# A nanobody against a bacterial PAS domain

How do you cover a greasy patch when polar groups run all around it? That is the problem posed by our target, a PAS domain-containing protein from Pseudomonadota. Its strands present isoleucines, a tyrosine and a phenylalanine, while nearby loops offer backbone groups, an asparagine and an arginine. A binder has to bury the first set and find partners for the second.

Here is the target: MAAPPIMIADNERNIIYANKSVVNMLSNAEADLRKVLPNFSASRLLGTNIDQFHKNPAHQKNLLATFTSNYKAQIVVGARTFALSANPVINGSGERFGTVVEWNDRTAAK

And here is the starting nanobody: QVQLVETGGGLVQPGGSLRLSCTASGFTSNILLMTWYRQAPGKQRELVAVIAVADNDTNYTDSVRGRFTISRDNTKNMVYLQMNSLKPEDTAVYYCNVNSGKSWGQGTQVTVSS

This is the structural model for those sequences.
């Protein structure tokens, strides 16, 4: 069984890890994504900022800085619709290290 | 108190190799990711490589892919960076980090010069 598509972003929302499943998923979507994000590359995710995927990054920034439990959202990027499940990475002393995001491509077949 | 100690840097000719080591201690929570960053003079610190602790999966920035290999010792909270085919552009102070934390070591200088 392939692992679920997982991405981890730091507190500044830079991608610091993306597993093979999320890279493969985004690679399959790359042509559609590049129509609205011309510089997008699924093979060069590391170090890029997840704000690129949002029409209103300021909202996302505030949410990811403050949430303390699972947050589910749906985003539309060009012809693709993704369901996201985000969890904060918080240590036992309450220090926030970043966010784990599971991705699911929910784009309809047509 | 988190401590990060980087070693293994040095002066090397283009095309050469170095192996960096990092010892991480003082963590009170689970380590999820171990990373290498680098900072060249006058530039911002940039991510180089990451290893996920759960399954040892790795990611690399495009500039080092195929030349650098991140690995770790499961028993000692140590992370390594094997750097091959070094270029002058790799000249930087290299830093390790754990869980994207705010604590940094002193780093280790890598200089690639003919």

Numbering runs sequentially along each chain, without an antibody scheme. Every structure, and every verdict on whether binding rises, falls or holds, comes from computation rather than measurement. Each variant is compared with its parent sequence, the best design up to that point.

## Around the target's I16 and Y17

We begin with L33I+N59T. The binder's L33, in CDR1, lies against the target's I8, I16 and Y17. Its N59, in CDR2, touches the target's Y17 and L46 and hydrogen-bonds to the backbone of A18. The modelled interface is far worse than the parent's, and no reliable binding geometry emerges. Both replacements branch close to the backbone and may lack the reach, but we cannot separate their effects.

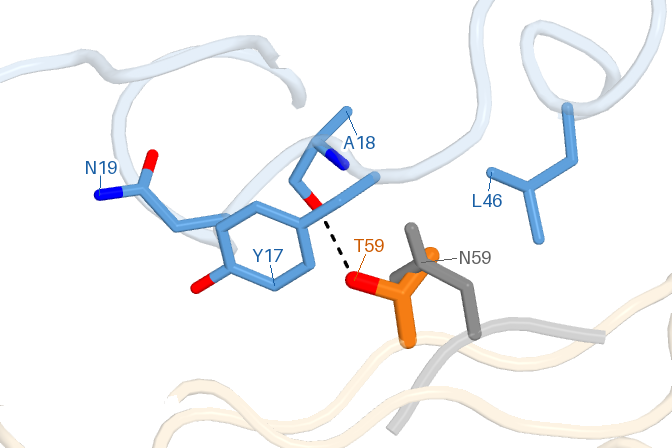
N59T near the target's Y17, A18, N19 and L46, with the old side chain gray, the new one orange and target residues blue. The close-ups each come from a single predicted structure, whose polar contacts are dashed; only those that persist from model to model count as bonds in the text.

L33W+A52F+N59V changes those same two positions, plus CDR2's A52, which rests on the target's Y17. The computed outcome is strongly negative for binding, with no dependable placement. Two large rings may crowd the site, and valine cannot make asparagine's side-chain hydrogen bond.

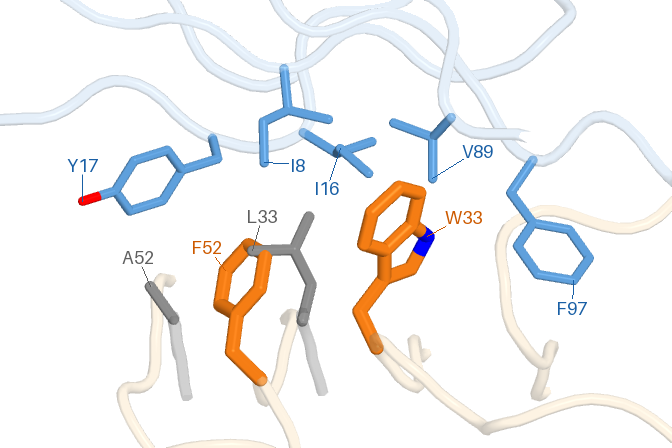
L33W and A52F beside the target's I8, I16, Y17, V89 and F97.

S29E+D55R+S100G touches all three CDRs. The binder's S29 meets the target's N91, D55 grazes its Y17, and S100 brushes its D10, I16 and F97. Predicted affinity falls sharply, and the complex is too uncertain to read. Those light original contacts do not explain so large a loss.

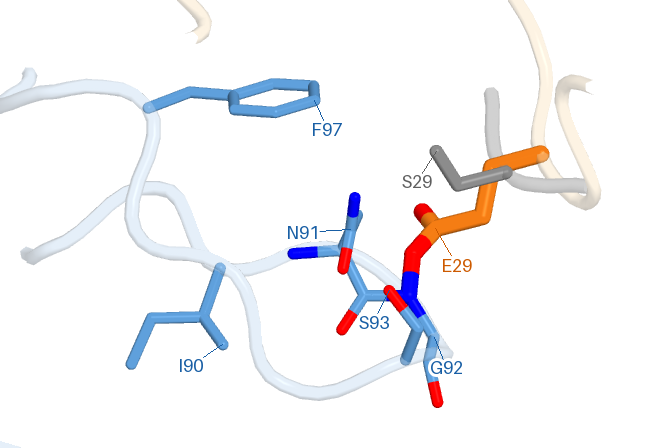
S29E beside the target's I90, N91, G92, S93 and F97.

Now take L33V+A52P+D57N. All three original residues contact the target's Y17, and D57 also hydrogen-bonds to it. Judged against the parent sequence, this variant confers greatly diminished predicted binding and finds no convincing position. A shorter hydrophobe, a constrained backbone or a lost charge could each contribute.

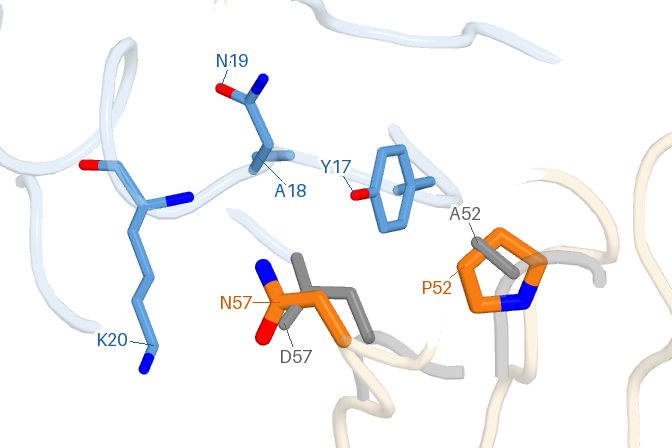
D57N and A52P near the target's Y17, A18, N19 and K20.

## Across the strands, from Y17 to V89 and F97

L32E changes a single CDR1 residue, one that only skims the target's V89. It renders the modelled binder less sticky. Glutamate skims V89 too, so the likely cost is a charge placed beside a nonpolar surface.

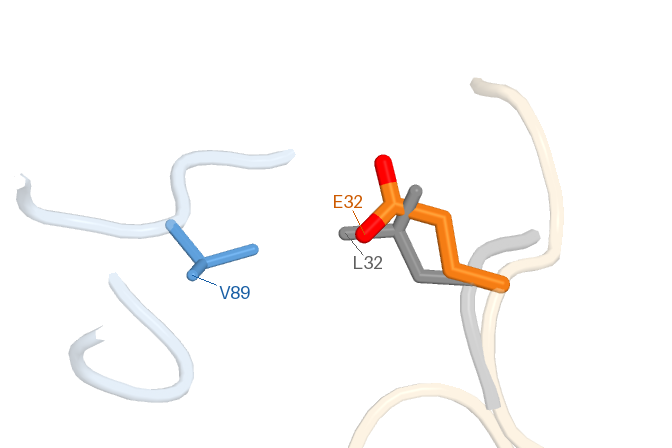
L32E next to the target's V89.

L33I+S100T alters the leucine lying on the target's I8, I16 and Y17, and the CDR3 serine at the edge of its D10, I16 and F97. This is likely a setback. T100 settles against the target's I16 and hydrogen-bonds to its F97 backbone, but I33 keeps only I16, and the binder's R65 loses its hydrogen bond to the target's S43 backbone. The new contacts apparently cannot repay those losses.

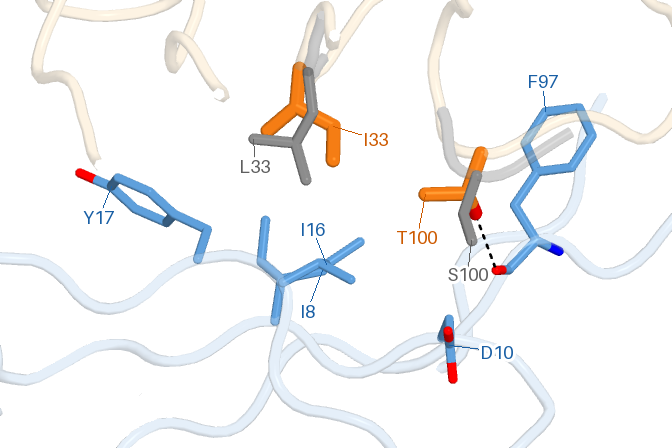
L33I and S100T among the target's I8, D10, I16, Y17 and F97.

D57Y+N59H+S100R replaces the CDR2 residues that hydrogen-bond to the target's Y17 and A18, along with that lightly engaged serine. The predicted interface is much poorer, with no trustworthy arrangement of the chains. Three larger side chains may disrupt both fit and hydrogen bonding.

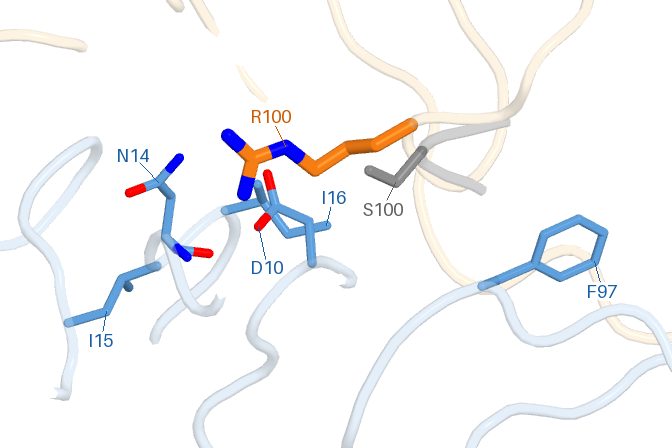
S100R, overlaid on the parent's pose, with the target's D10, N14, I15, I16 and F97.

D55N+D57N turns two aspartates into amides. The first hardly reaches the target's Y17, and the second hydrogen-bonds to it. The computed effect on binding is heavily negative, and the docking is unresolved. Shape scarcely changes, so charge or hydrogen bonding probably matters here: a carboxylate is the stronger acceptor for a tyrosine hydroxyl.

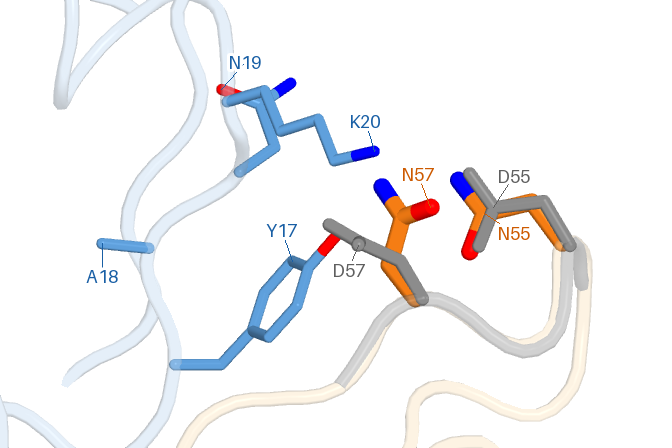
D57N and D55N, overlaid on the parent's pose, with the target's Y17, A18, N19 and K20.

In L32I+A52M, we change the leucine near the target's V89 and the alanine on its Y17. Predicted affinity goes up, and this becomes the parent sequence. I32 now lies against the target's F97, and M52 spans its I8 and Y17, although the binder's L33 and N59 lose touch with Y17. Added nonpolar burial is a plausible reason, from either mutation or both.

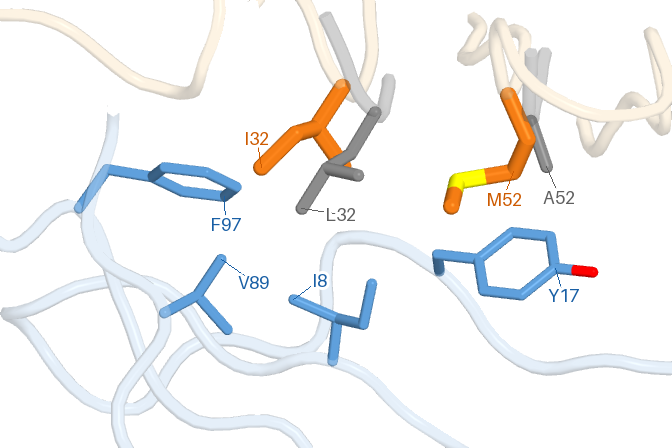
A52M and L32I with the target's I8, Y17, V89 and F97.

L33V, on its own, shortens the leucine now covering the target's I8 and I16. Against the new parent, it confers diminished predicted binding. Valine only grazes I16. Leucine's reach seems to matter, which fits the contacts lost earlier with isoleucine.

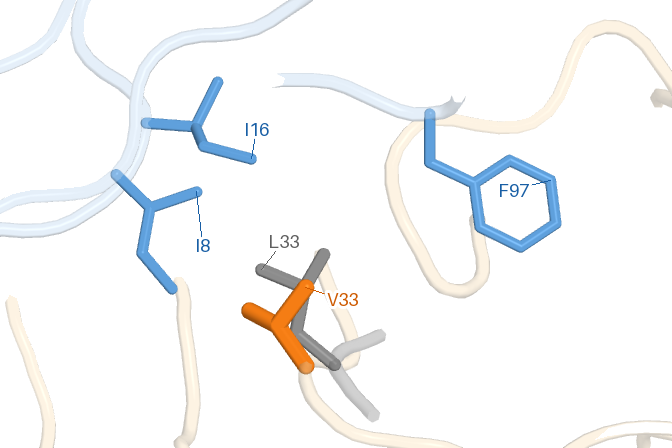
L33V facing the target's I8, I16 and F97.

## Near the target's N91 loop

F27W enlarges a CDR1 residue with no persistent target contact. The binder is predicted to be about as sticky as before, and the parent stays. Tryptophan makes no lasting contact either, so its extra surface presumably goes unused.

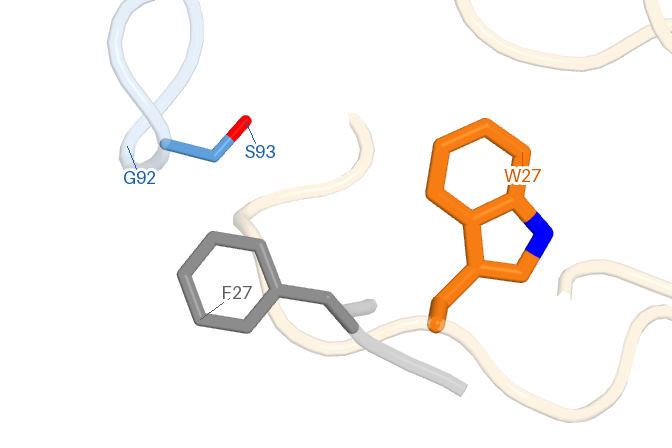
F27W with the target's G92 and S93.

I32G removes the side chain resting on the target's F97. This is likely a major setback. Glycine has no stable contact with the target, and may also loosen CDR1. As with glutamate, giving up a hydrophobe here appears costly.

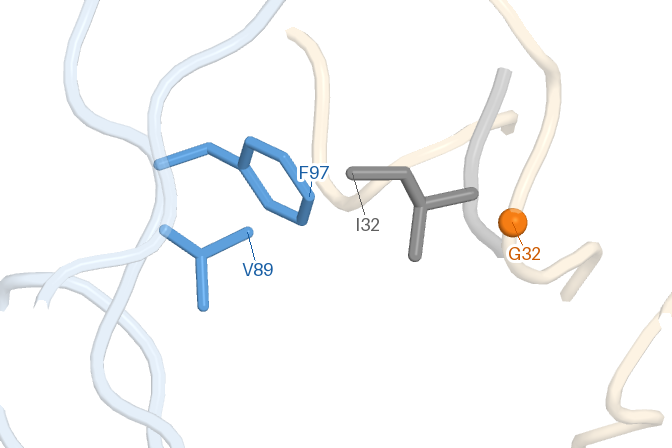
I32G near the target's V89 and F97.

N99D puts a charge on a CDR3 residue that also rests on the target's F97. The modelled interface improves, and we carry this mutation forward. D99 touches both N91 and F97 of the target. The binder's S29 and N30 gain hydrogen bonds to the target's G92 backbone, and L33 regains the target's Y17, while M52 loses I8. This one mutation seems to seat CDR1 better against the loop.

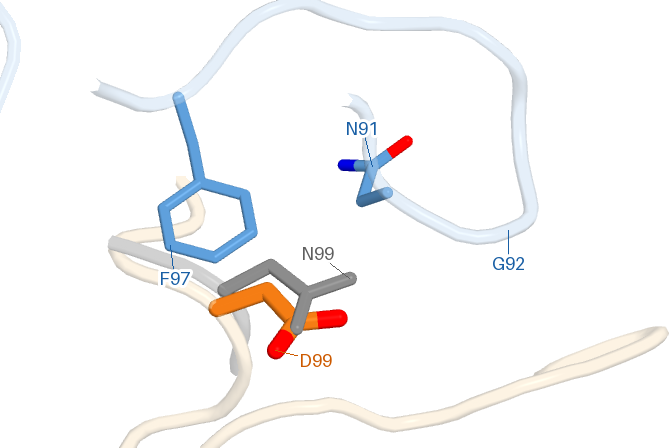
N99D beside the target's N91, G92 and F97.

## The two flanks, at K20 and N91

S29G+M52N+D57E works on both sides. S29 hydrogen-bonds to the target's G92 backbone, M52 leans on its Y17, and D57 both touches and hydrogen-bonds to that tyrosine. The computed outcome is positive for binding, giving us a new parent sequence.

G29 only brushes the target's G92 and S93, and N52 stays on its Y17. The longer E57 reaches the target's N19 and hydrogen-bonds to its K20 backbone. Meanwhile the binder's T28 gains a hydrogen bond to the target's S93, D99 gains one to N91, and I32 also meets N91. This wider polar network may explain the gain, though no single mutation can claim it.

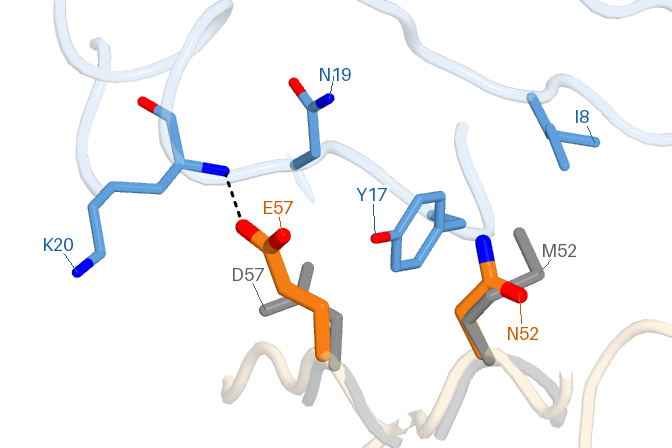
D57E and M52N with the target's I8, Y17, N19 and K20.

I32L+N56D+D99N reverts the two residues touching the target's N91 and F97, including the aspartate hydrogen-bonded to N91. It also changes CDR2's N56, which has no regular contact. Predicted affinity drops steeply. L32 and N99 keep F97 but lose N91, and D56 stays unengaged. The binder's T28 and N30 lose their hydrogen bonds to the loop and S100 leaves the target's F97, while T61 picks up its L46. Releasing the loop is the likeliest cause.

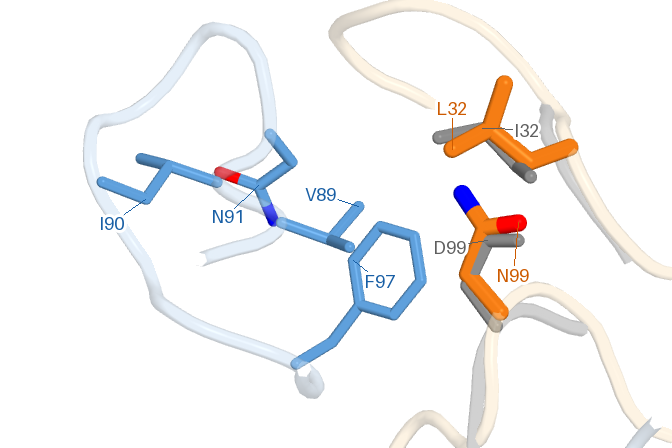
I32L and D99N near the target's V89, I90, N91 and F97.

I32R+D99R places arginines at those same two positions on the target's N91 and F97. Relative to the parent sequence, predicted binding is severely diminished, and no credible complex forms. Two long, positive side chains probably suit neither the aromatic surface nor the hydrogen bonding at N91.

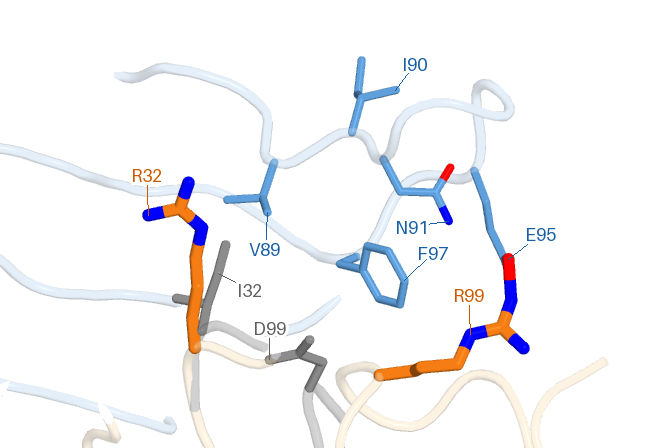
D99R and I32R with the target's V89, I90, N91, E95 and F97.

N52R+N56D+E57D changes the asparagine on the target's Y17, the unengaged N56, and the glutamate reaching the target's N19 and K20. The modelled binder is about equally sticky, so we keep the parent. R52 still lies on Y17, D56 makes no steady contact, and D57 trades N19 and K20 for contact and a hydrogen bond with Y17. The two acids seem to offer comparable ways of anchoring this flank.

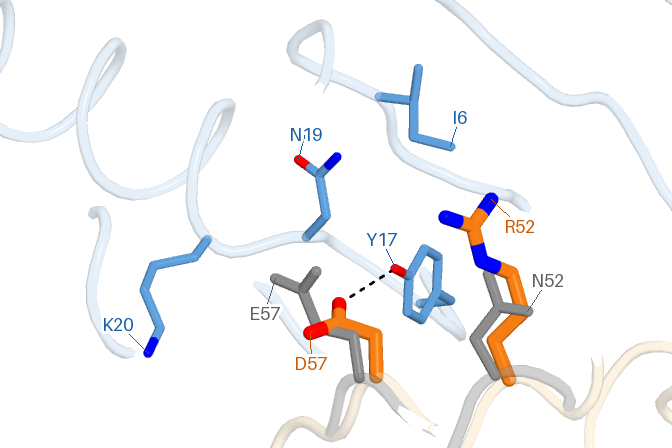
E57D and N52R with the target's I6, Y17, N19 and K20.

## What this surface asks of a binder

The best design carries S29G+L32I+A52N+D57E+N99D. It has a confidently modelled interface and is predicted to bind far better than the start.

Here is its sequence: QVQLVETGGGLVQPGGSLRLSCTASGFTGNIILMTWYRQAPGKQRELVAVINVADNETNYTDSVRGRFTISRDNTKNMVYLQMNSLKPEDTAVYYCNVDSGKSWGQGTQVTVSS

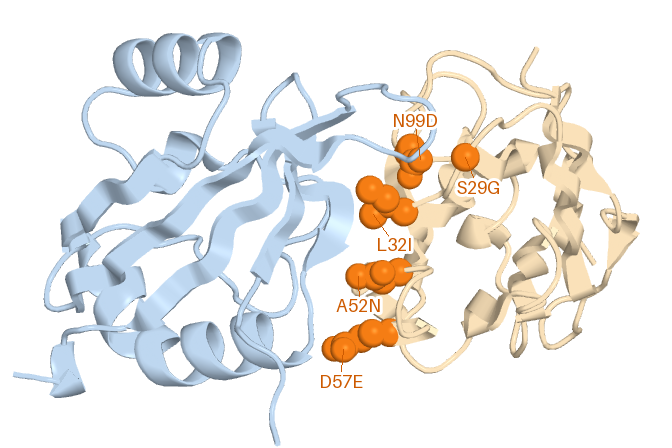
The final complex, with the target pale blue, the binder pale orange and side chains that differ from the start as orange spheres.

The predictions favor a nonpolar center. Keep the binder's L33 across the target's I8, I16, Y17 and F97, and a hydrophobe such as isoleucine at 32 against F97. The binder's L47 and V50, never varied, extend that cover to the target's L46.

Around the center, they favor polar anchors. Aspartate at binder position 99 engages the target's N91, while T28 and N30 hold its S93 and G92. On the other flank, keep an acid at 57 and N59 for the target's A18 backbone, though neither was tested alone. The framework's D62 makes a salt bridge with the target's R44, and R65 hydrogen-bonds to its S43 backbone. Position 52 accepts quite different side chains against the target's Y17, and tryptophan at 27 adds nothing.

They argue against shortening L33, putting glycine or a charge at 32, and giving up the acids at 57 and 99.